# Design review: a minibinder for a bacterial carrier domain

Target, from a bacterial carrier domain-containing protein: MMTDQAETKLQDIVRAALDLPRDADVTTARQTGLEAWDSLAHVSLMLAIESEFALSIDIADQIHLTSYPAIRHYLEEQGV

Starting binder, 71 residues: SRKKAIERLDQLLPAIQAQMQALIDILDDDDDDDDDDDDDDDDVKAIIKEEIEDLEPFYANAPSILKALMS

A model of the two together, with the target as the first chain:
Amino acid sequence: MMTDQAETKLQDIVRAALDLPRDADVTTARQTGLEAWDSLAHVSLMLAIESEFALSIDIADQIHLTSYPAIRHYLEEQGV
Amino acid sequence: SRKKAIERLDQLLPAIQAQMQALIDILDDDDDDDDDDDDDDDDVKAIIKEEIEDLEPFYANAPSILKALMS
Repeated sequence: MMTDQAETKLQDIVRAALDLPRDADVTTARQTGLEAWDSLAHVSLMLAIESEFALSIDIADQIHLTSYPAIRHYLEEQGV
Repeated sequence: SRKKAIERLDQLLPAIQAQMQALIDILDDDDDDDDDDDDDDDDVKAIIKEEIEDLEPFYANAPSILKALMS
């Protein structure tokens, strides 16, 4: 159960990592449908999430966090 | 930042490669006697191929990106 503040923070992180406008709808973004979501963007995204939410994400999880819903679900399970 | 990105990518590449190889091994092991289920076998293989396709962009682009960050 994410707060509105935490979800806004996540969406801003995703927009920045993918170089999207601040008003872009990222809630259905997935790696396989976005050329902007390449290896560099993915690394930047994982690092920003860890930094902003003070988490340490296992490498095995990072390779599967390839969509916004997957990331949101992961953060909810972490108690964000 | 640039150093941290290199370190993270260096950690991710082996994990991605291992996952892709495990999926490929499942497909390759099936080519001799892959008929556990007659009608559903193609669906399972399609799901596995889709997972490989999800991972391939990270693997294909990562060596070039890592080389650029190191230079």

The site is mostly helical. Target L40, V43, L47, I59 and I63 offer hydrophobic surface, alongside the polar Q31, T32, D38, S39, H42, S44, E50, Q62 and H64. The binder meets it with two helices, the first lying against target V43, I59 and I63, the second against target Q31, S39 and L40.

All structures and binding effects here are computed, not measured. Each variant is built on, and compared with, the best design so far, called the reference. Mutated positions always belong to the binder.

## 1. Positions 5 and 61

The mutations are A to L at position 5 in helix 1 and N to D at position 61 in helix 2. Binder A5 only grazes target V43 and L47, and N61 grazes target S39.

In this variant, the predicted interaction with the target is strengthened, and it becomes the reference. Binder L5 packs against target L40, V43, S44 and L47, plausibly filling space that alanine leaves empty. Binder D61 hydrogen-bonds to the side chain and backbone of target S39, despite the like charge of target D38 nearby. Either mutation could account for the gain.

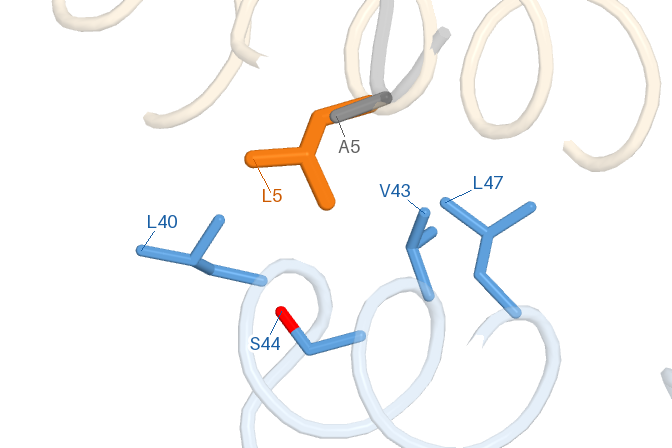
A to L at position 5 beside target L40, V43, S44 and L47, with the old side chain gray, the new one orange and target residues blue. Throughout, dashed lines are the polar contacts of just the one model drawn; a bond that most other predictions lack is treated as absent in the text.

## 2. Positions 32, 35, 58 and 71

This variant has D to P at position 32, D to A at 35, F to Q at 58 and S to Q at 71. Binder F58, in helix 2, lies against target Q31, D38, S39 and H42. The others are loop residues without steady target contact.

Against the reference, the variant is predicted to bind tighter, so all four mutations carry forward. Binder Q58 still touches target Q31 and H42, keeps a backbone hydrogen bond with target S39 and adds a hydrogen bond to Q31, while binder D54 slips off target T32. An amide may suit this polar pocket, though the loop changes could also contribute.

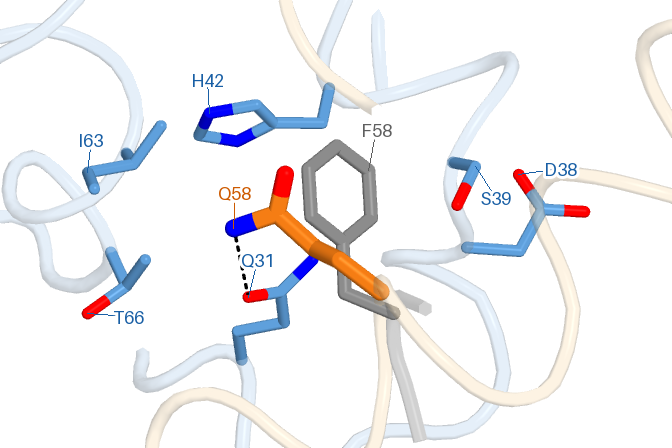
F to Q at position 58 among target Q31, D38, S39 and H42.

## 3. Positions 5, 54 and 58

The mutations are L to R at position 5, D to E at 54 and Q to H at 58. Binder L5 covers the patch around target V43, D54 skims target R30 and T32, and Q58 hydrogen-bonds to target Q31 and S39.

With these in the binder, predicted affinity falls sharply. Binder E54 reaches target T32, but R5 loses target L40 and S44, and H58 merely rests on target Q31. Hydrogen bonds from binder E51 to target H64 and from binder D61 to the target S39 backbone also go. The damage probably involves both helices.

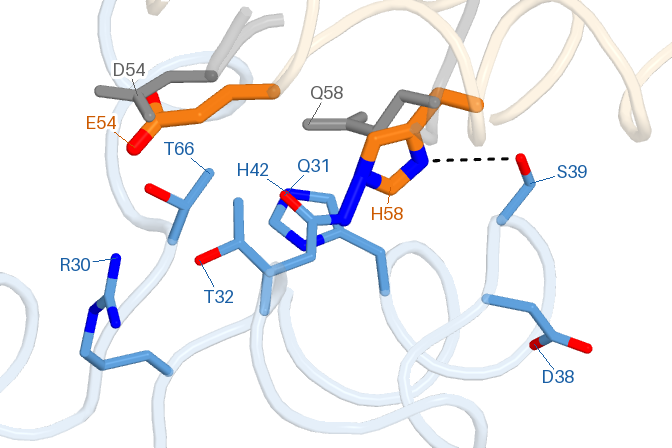
Q to H at position 58 and D to E at 54, near target R30, Q31, T32 and H42.

## 4. Positions 5, 16 and 58

Here the mutations are L to K at position 5, I to L at 16 and Q to Y at 58. Binder I16, in helix 1, rests on target I63, while L5 sits on the V43 patch and Q58 bonds to target Q31.

Relative to the reference, they make the predicted interaction weaker. Binder K5 hydrogen-bonds to target S44 but gives up target L40 and L47. Binder L16 hardly reaches target I63, and Y58 fills its pocket without bonding to target Q31. Any of these losses could be responsible.

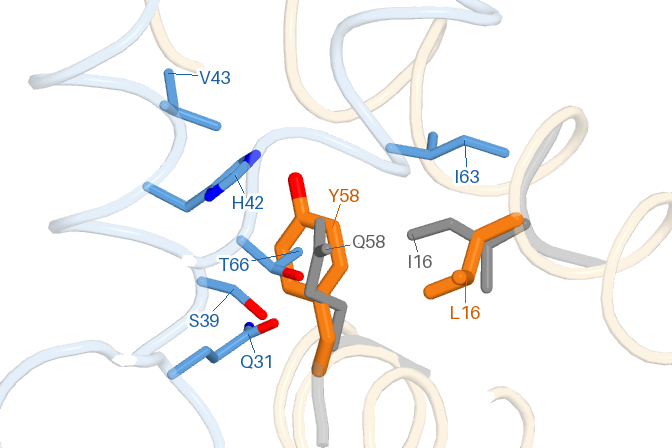
Q to Y at position 58 and I to L at 16, with target Q31, S39, H42 and I63.

## 5. Position 54

The single mutation is D to F at position 54, in helix 2, where the aspartate lightly touches target R30 and T32.

In this variant, the computed interaction is weakened. Binder F54 finds target T66, but binder Q19 loses target I63 and Q58 loses target H42. The ring seems to win its contact by disturbing others.

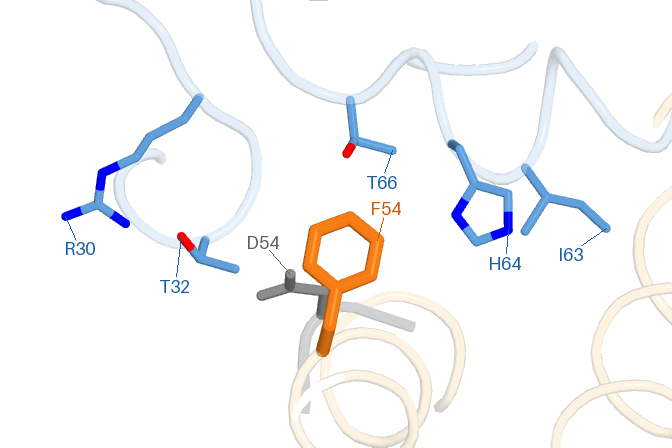
D to F at position 54 near target R30, T32 and T66.

## 6. Positions 19, 35 and 58

This variant has Q to D at position 19, A to D at 35 and Q to F at 58. Binder Q19, in helix 1, touches target I63, A35 has no steady contact, and Q58 bonds to target Q31.

Compared with the reference, it is expected to bind more weakly. Binder D19 still touches target I63 and D35 stays clear of the target. Binder F58 packs against target D38, S39 and H42 but cannot bond to Q31, and binder E51 loses its bond to target H64. This fits a preference for glutamine at 58 without isolating it.

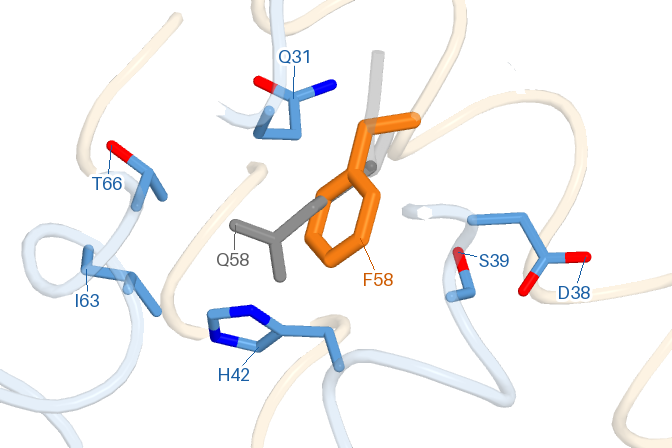
Q to F at position 58 among target Q31, D38, S39 and H42.

## 7. Positions 9 and 16

The mutations, both in helix 1, are L to Q at position 9 and I to V at 16. Binder L9 contacts target V43, and I16 contacts target I63.

When they go into the binder, predicted affinity drops steeply, and no reliable bound arrangement emerges. Making one side chain polar and shortening the other probably erodes the helix's hydrophobic face.

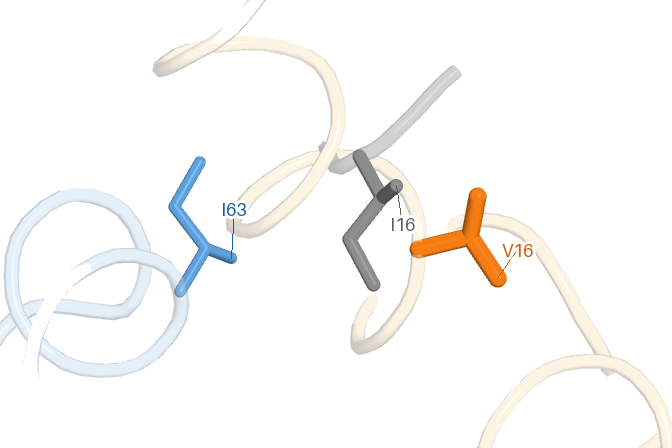
I to V at position 16 beside target I63, overlaid on the reference pose.

## 8. Position 58

The mutation is Q to W at position 58, where glutamine touches target H42 and hydrogen-bonds to target Q31 and S39.

Relative to the reference, it makes the modelled interaction weaker. Binder W58 packs against all three residues, and binder D54 regains target T32, but both hydrogen bonds at 58 disappear. As a lone mutation, it suggests that bulk cannot replace polar pairing here.

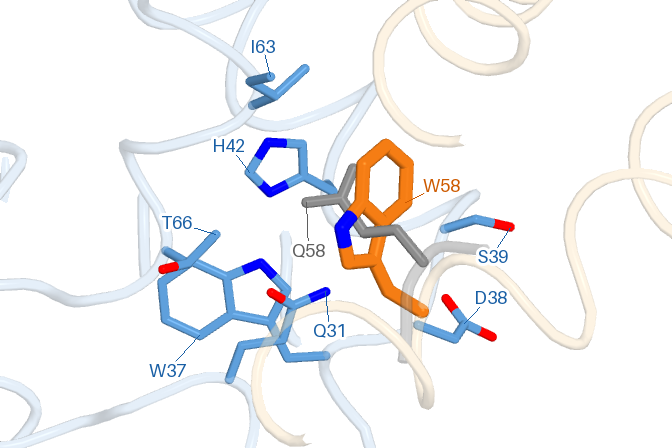
Q to W at position 58 among target Q31, W37, S39 and H42.

## 9. Positions 8, 51, 58 and 62

This variant has R to N at position 8, E to P at 51, Q to N at 58 and A to E at 62. Binder R8, in helix 1, lies across target V43 and L47, forms a salt bridge with target E50 and hydrogen-bonds to target Q62. In helix 2, binder E51 bonds to target H64, Q58 bonds to target Q31, and A62 grazes target S39.

The predicted interaction is greatly weakened, leaving no trustworthy model of the complex. Losing the salt bridge and putting proline in a helix are both plausible causes.

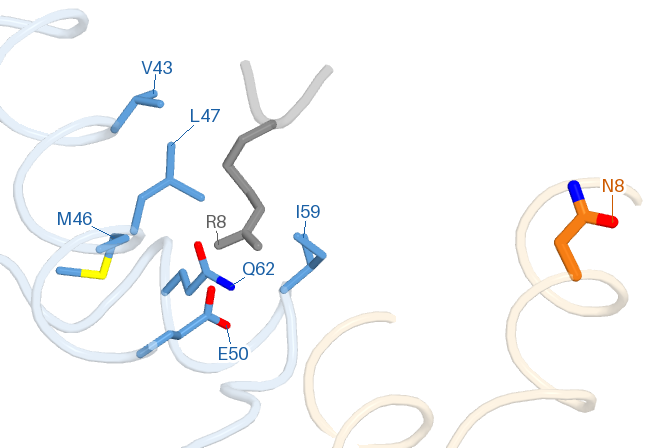
R to N at position 8 near target V43, L47, E50 and Q62, overlaid on the reference pose.

## 10. Position 8

The mutation is R to D at position 8, replacing the partner of target E50 and Q62.

Against the reference, the variant is predicted to bind far more weakly, with no dependable placement on the target. Aspartate would bring negative charge toward target E50 and lacks arginine's long stem for covering target V43 and L47. Charge and reach probably both matter.

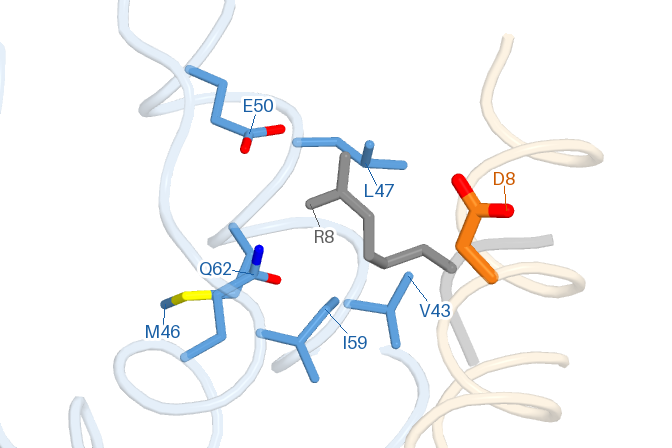
R to D at position 8 near target V43, L47, E50 and Q62, overlaid on the reference pose.

## 11. Positions 5, 12, 51 and 62

The mutations are L to M at position 5, L to H at 12, E to Q at 51 and A to T at 62. Binder L5 covers the target V43 patch, and L12, also in helix 1, rests on target I59. Binder E51 bonds to target H64, and A62 skims target S39.

With these four in place, computed affinity falls a long way and the binding mode becomes uncertain. A polar histidine facing target I59 is one suspect, but the effects cannot be separated.

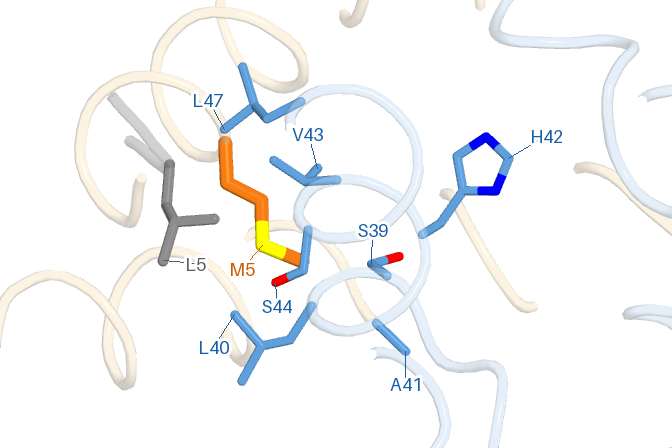
L to M at position 5 near target L40, V43, S44 and L47, overlaid on the reference pose.

## 12. Positions 12, 15 and 61

This variant has L to A at position 12, A to L at 15 and D to N at 61. Binder L12 contacts target I59, A15 brushes target I59 and I63 from the next helical turn, and D61 bonds to target S39.

Relative to the reference, the predicted interaction is much weaker, and no convincing complex forms. Moving the bulk along helix 1 may leave a hole at 12 and crowd 15, while asparagine may hold target S39 less well.

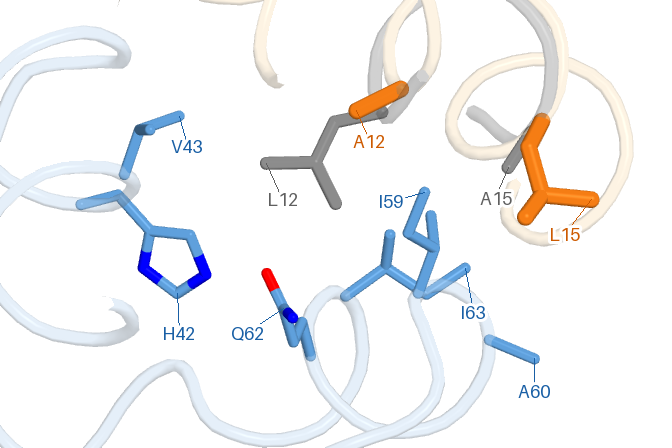
L to A at position 12 and A to L at 15, near target V43, I59, Q62 and I63.

## 13. Position 58

The mutation is Q to P at position 58, within helix 2, where glutamine engages target Q31, S39 and H42.

In this variant, the modelled interaction is severely weakened, with no well-defined bound position. Proline has no side-chain amide for target Q31 and probably distorts the helix as well.

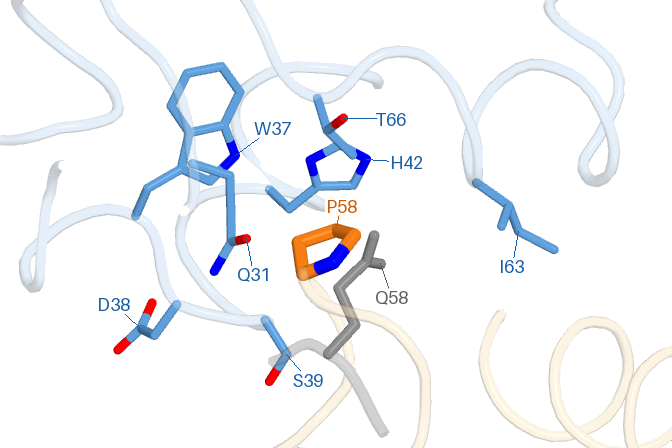
Q to P at position 58 among target Q31, S39 and H42.

## 14. Position 16

The mutation is I to R at position 16, where isoleucine lies against target I63.

Compared with the reference, the variant is expected to bind far more weakly, and its placement is unreliable. The likely problem is a charged group facing hydrophobic surface that offers it no partner.

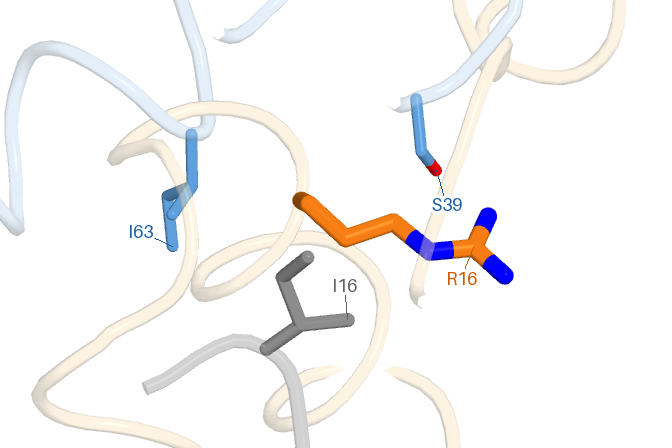
I to R at position 16 near target S39 and I63, overlaid on the reference pose.

## 15. Position 21

The mutation is Q to D at position 21, a helix 1 residue with no steady target contact.

With it in the binder, predicted affinity rises, and the variant becomes the reference. Binder D21 makes no steady contact either. Binder Q58 trades its backbone bond with target S39 for a hydrogen bond to the target I63 backbone, and binder L5 loses target L47. These shifts do not clearly explain the gain.

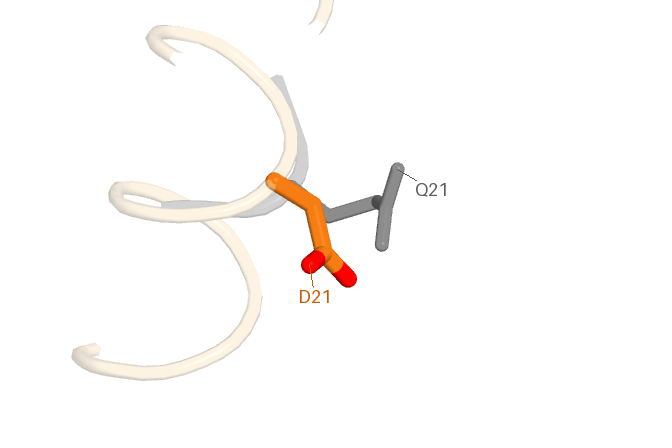
Q to D at position 21, with no target residue near enough to be drawn.

## 16. Positions 53, 54, 58 and 62

The mutations, all in helix 2, are E to P at position 53, D to F at 54, Q to N at 58 and A to T at 62. Binder E53 grazes target T32, and D54 now forms a salt bridge with target R30. Binder Q58 bonds to target Q31 and I63, and A62 brushes target S39.

Relative to the reference, they make the predicted interaction far weaker, with no credible bound model. Phenylalanine at 54 is already unfavorable alone, and a helical proline and a shorter amide at 58 may add to the cost.

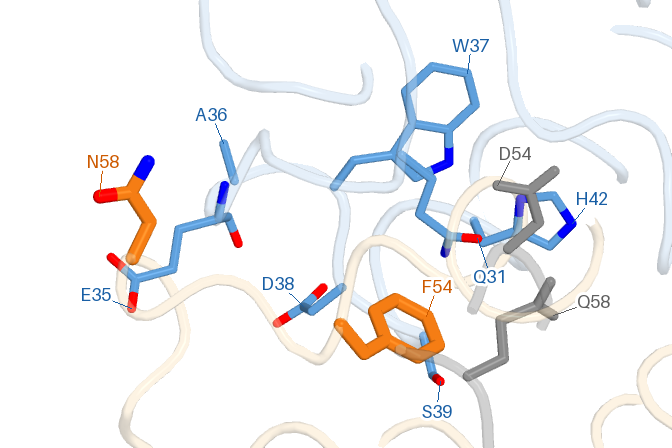
Q to N at position 58 and D to F at 54, near target Q31, W37, S39 and H42, overlaid on the reference pose.

## 17. Positions 4, 16 and 65

This variant has K to L at position 4, I to Y at 16 and I to T at 65. Binder K4, in helix 1, skims target L47, and I16 rests on target I63. Binder I65, in helix 2, contacts target S39 and L40.

The predicted interaction is strengthened, and all three mutations are kept. Binder L4 still only skims target L47, Y16 packs against target I63, and T65 hydrogen-bonds to target S39 while keeping L40. Helix 1 contacts also shift: binder L5 trades target L40 for L47, L12 replaces L9 on target V43, and A15 settles onto target I63. Threonine plausibly suits this mixed polar and nonpolar spot, but no mutation can take sole credit.

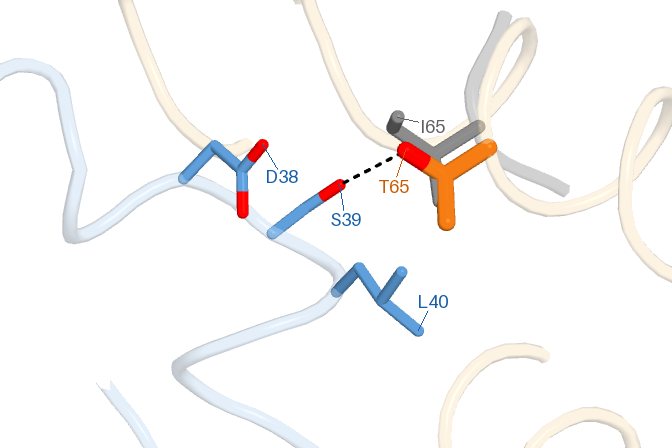
I to T at position 65 beside target D38, S39 and L40.

## The best design and what the target favors

Variant 17 is the overall best, with a confidently modelled interface and much stronger predicted binding than the start. It combines the mutations of variants 1, 2, 15 and 17.

Final binder: SRKLLIERLDQLLPAYQAQMDALIDILDDDDPDDADDDDDDDDVKAIIKEEIEDLEPQYADAPSTLKALMQ

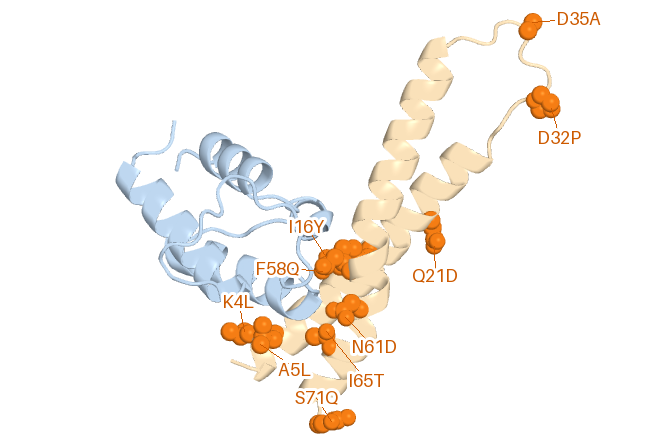
The final complex, with the target pale blue, the binder pale orange and side chains that differ from the start as orange spheres.

On helix 1, the predictions favor a largely hydrophobic face: leucine at binder position 5 against target V43 and L47, leucine at 12 against target V43 and I59, and isoleucine or tyrosine at 16 against target I63, with a small alanine at 15. Arginine at 8 adds both a stem for packing and a charge for target E50. Single mutations support positions 8 and 16, while the other preferences rest on combined changes.

On helix 2, they favor hydrogen-bonding side chains. Binder Q58 fits beside target Q31 and, in the final model, bonds to the target W37 backbone. Binder D61 and T65 pair with target S39, E51 pairs with target H64, and L69 covers target L40.

The predictions argue against an acid at binder position 8, arginine at 16, phenylalanine at 54, and tryptophan or proline at 58. Less certainly, they disfavor other rings at 58, basic residues at 5, and polar or smaller replacements for the leucines at 9 and 12.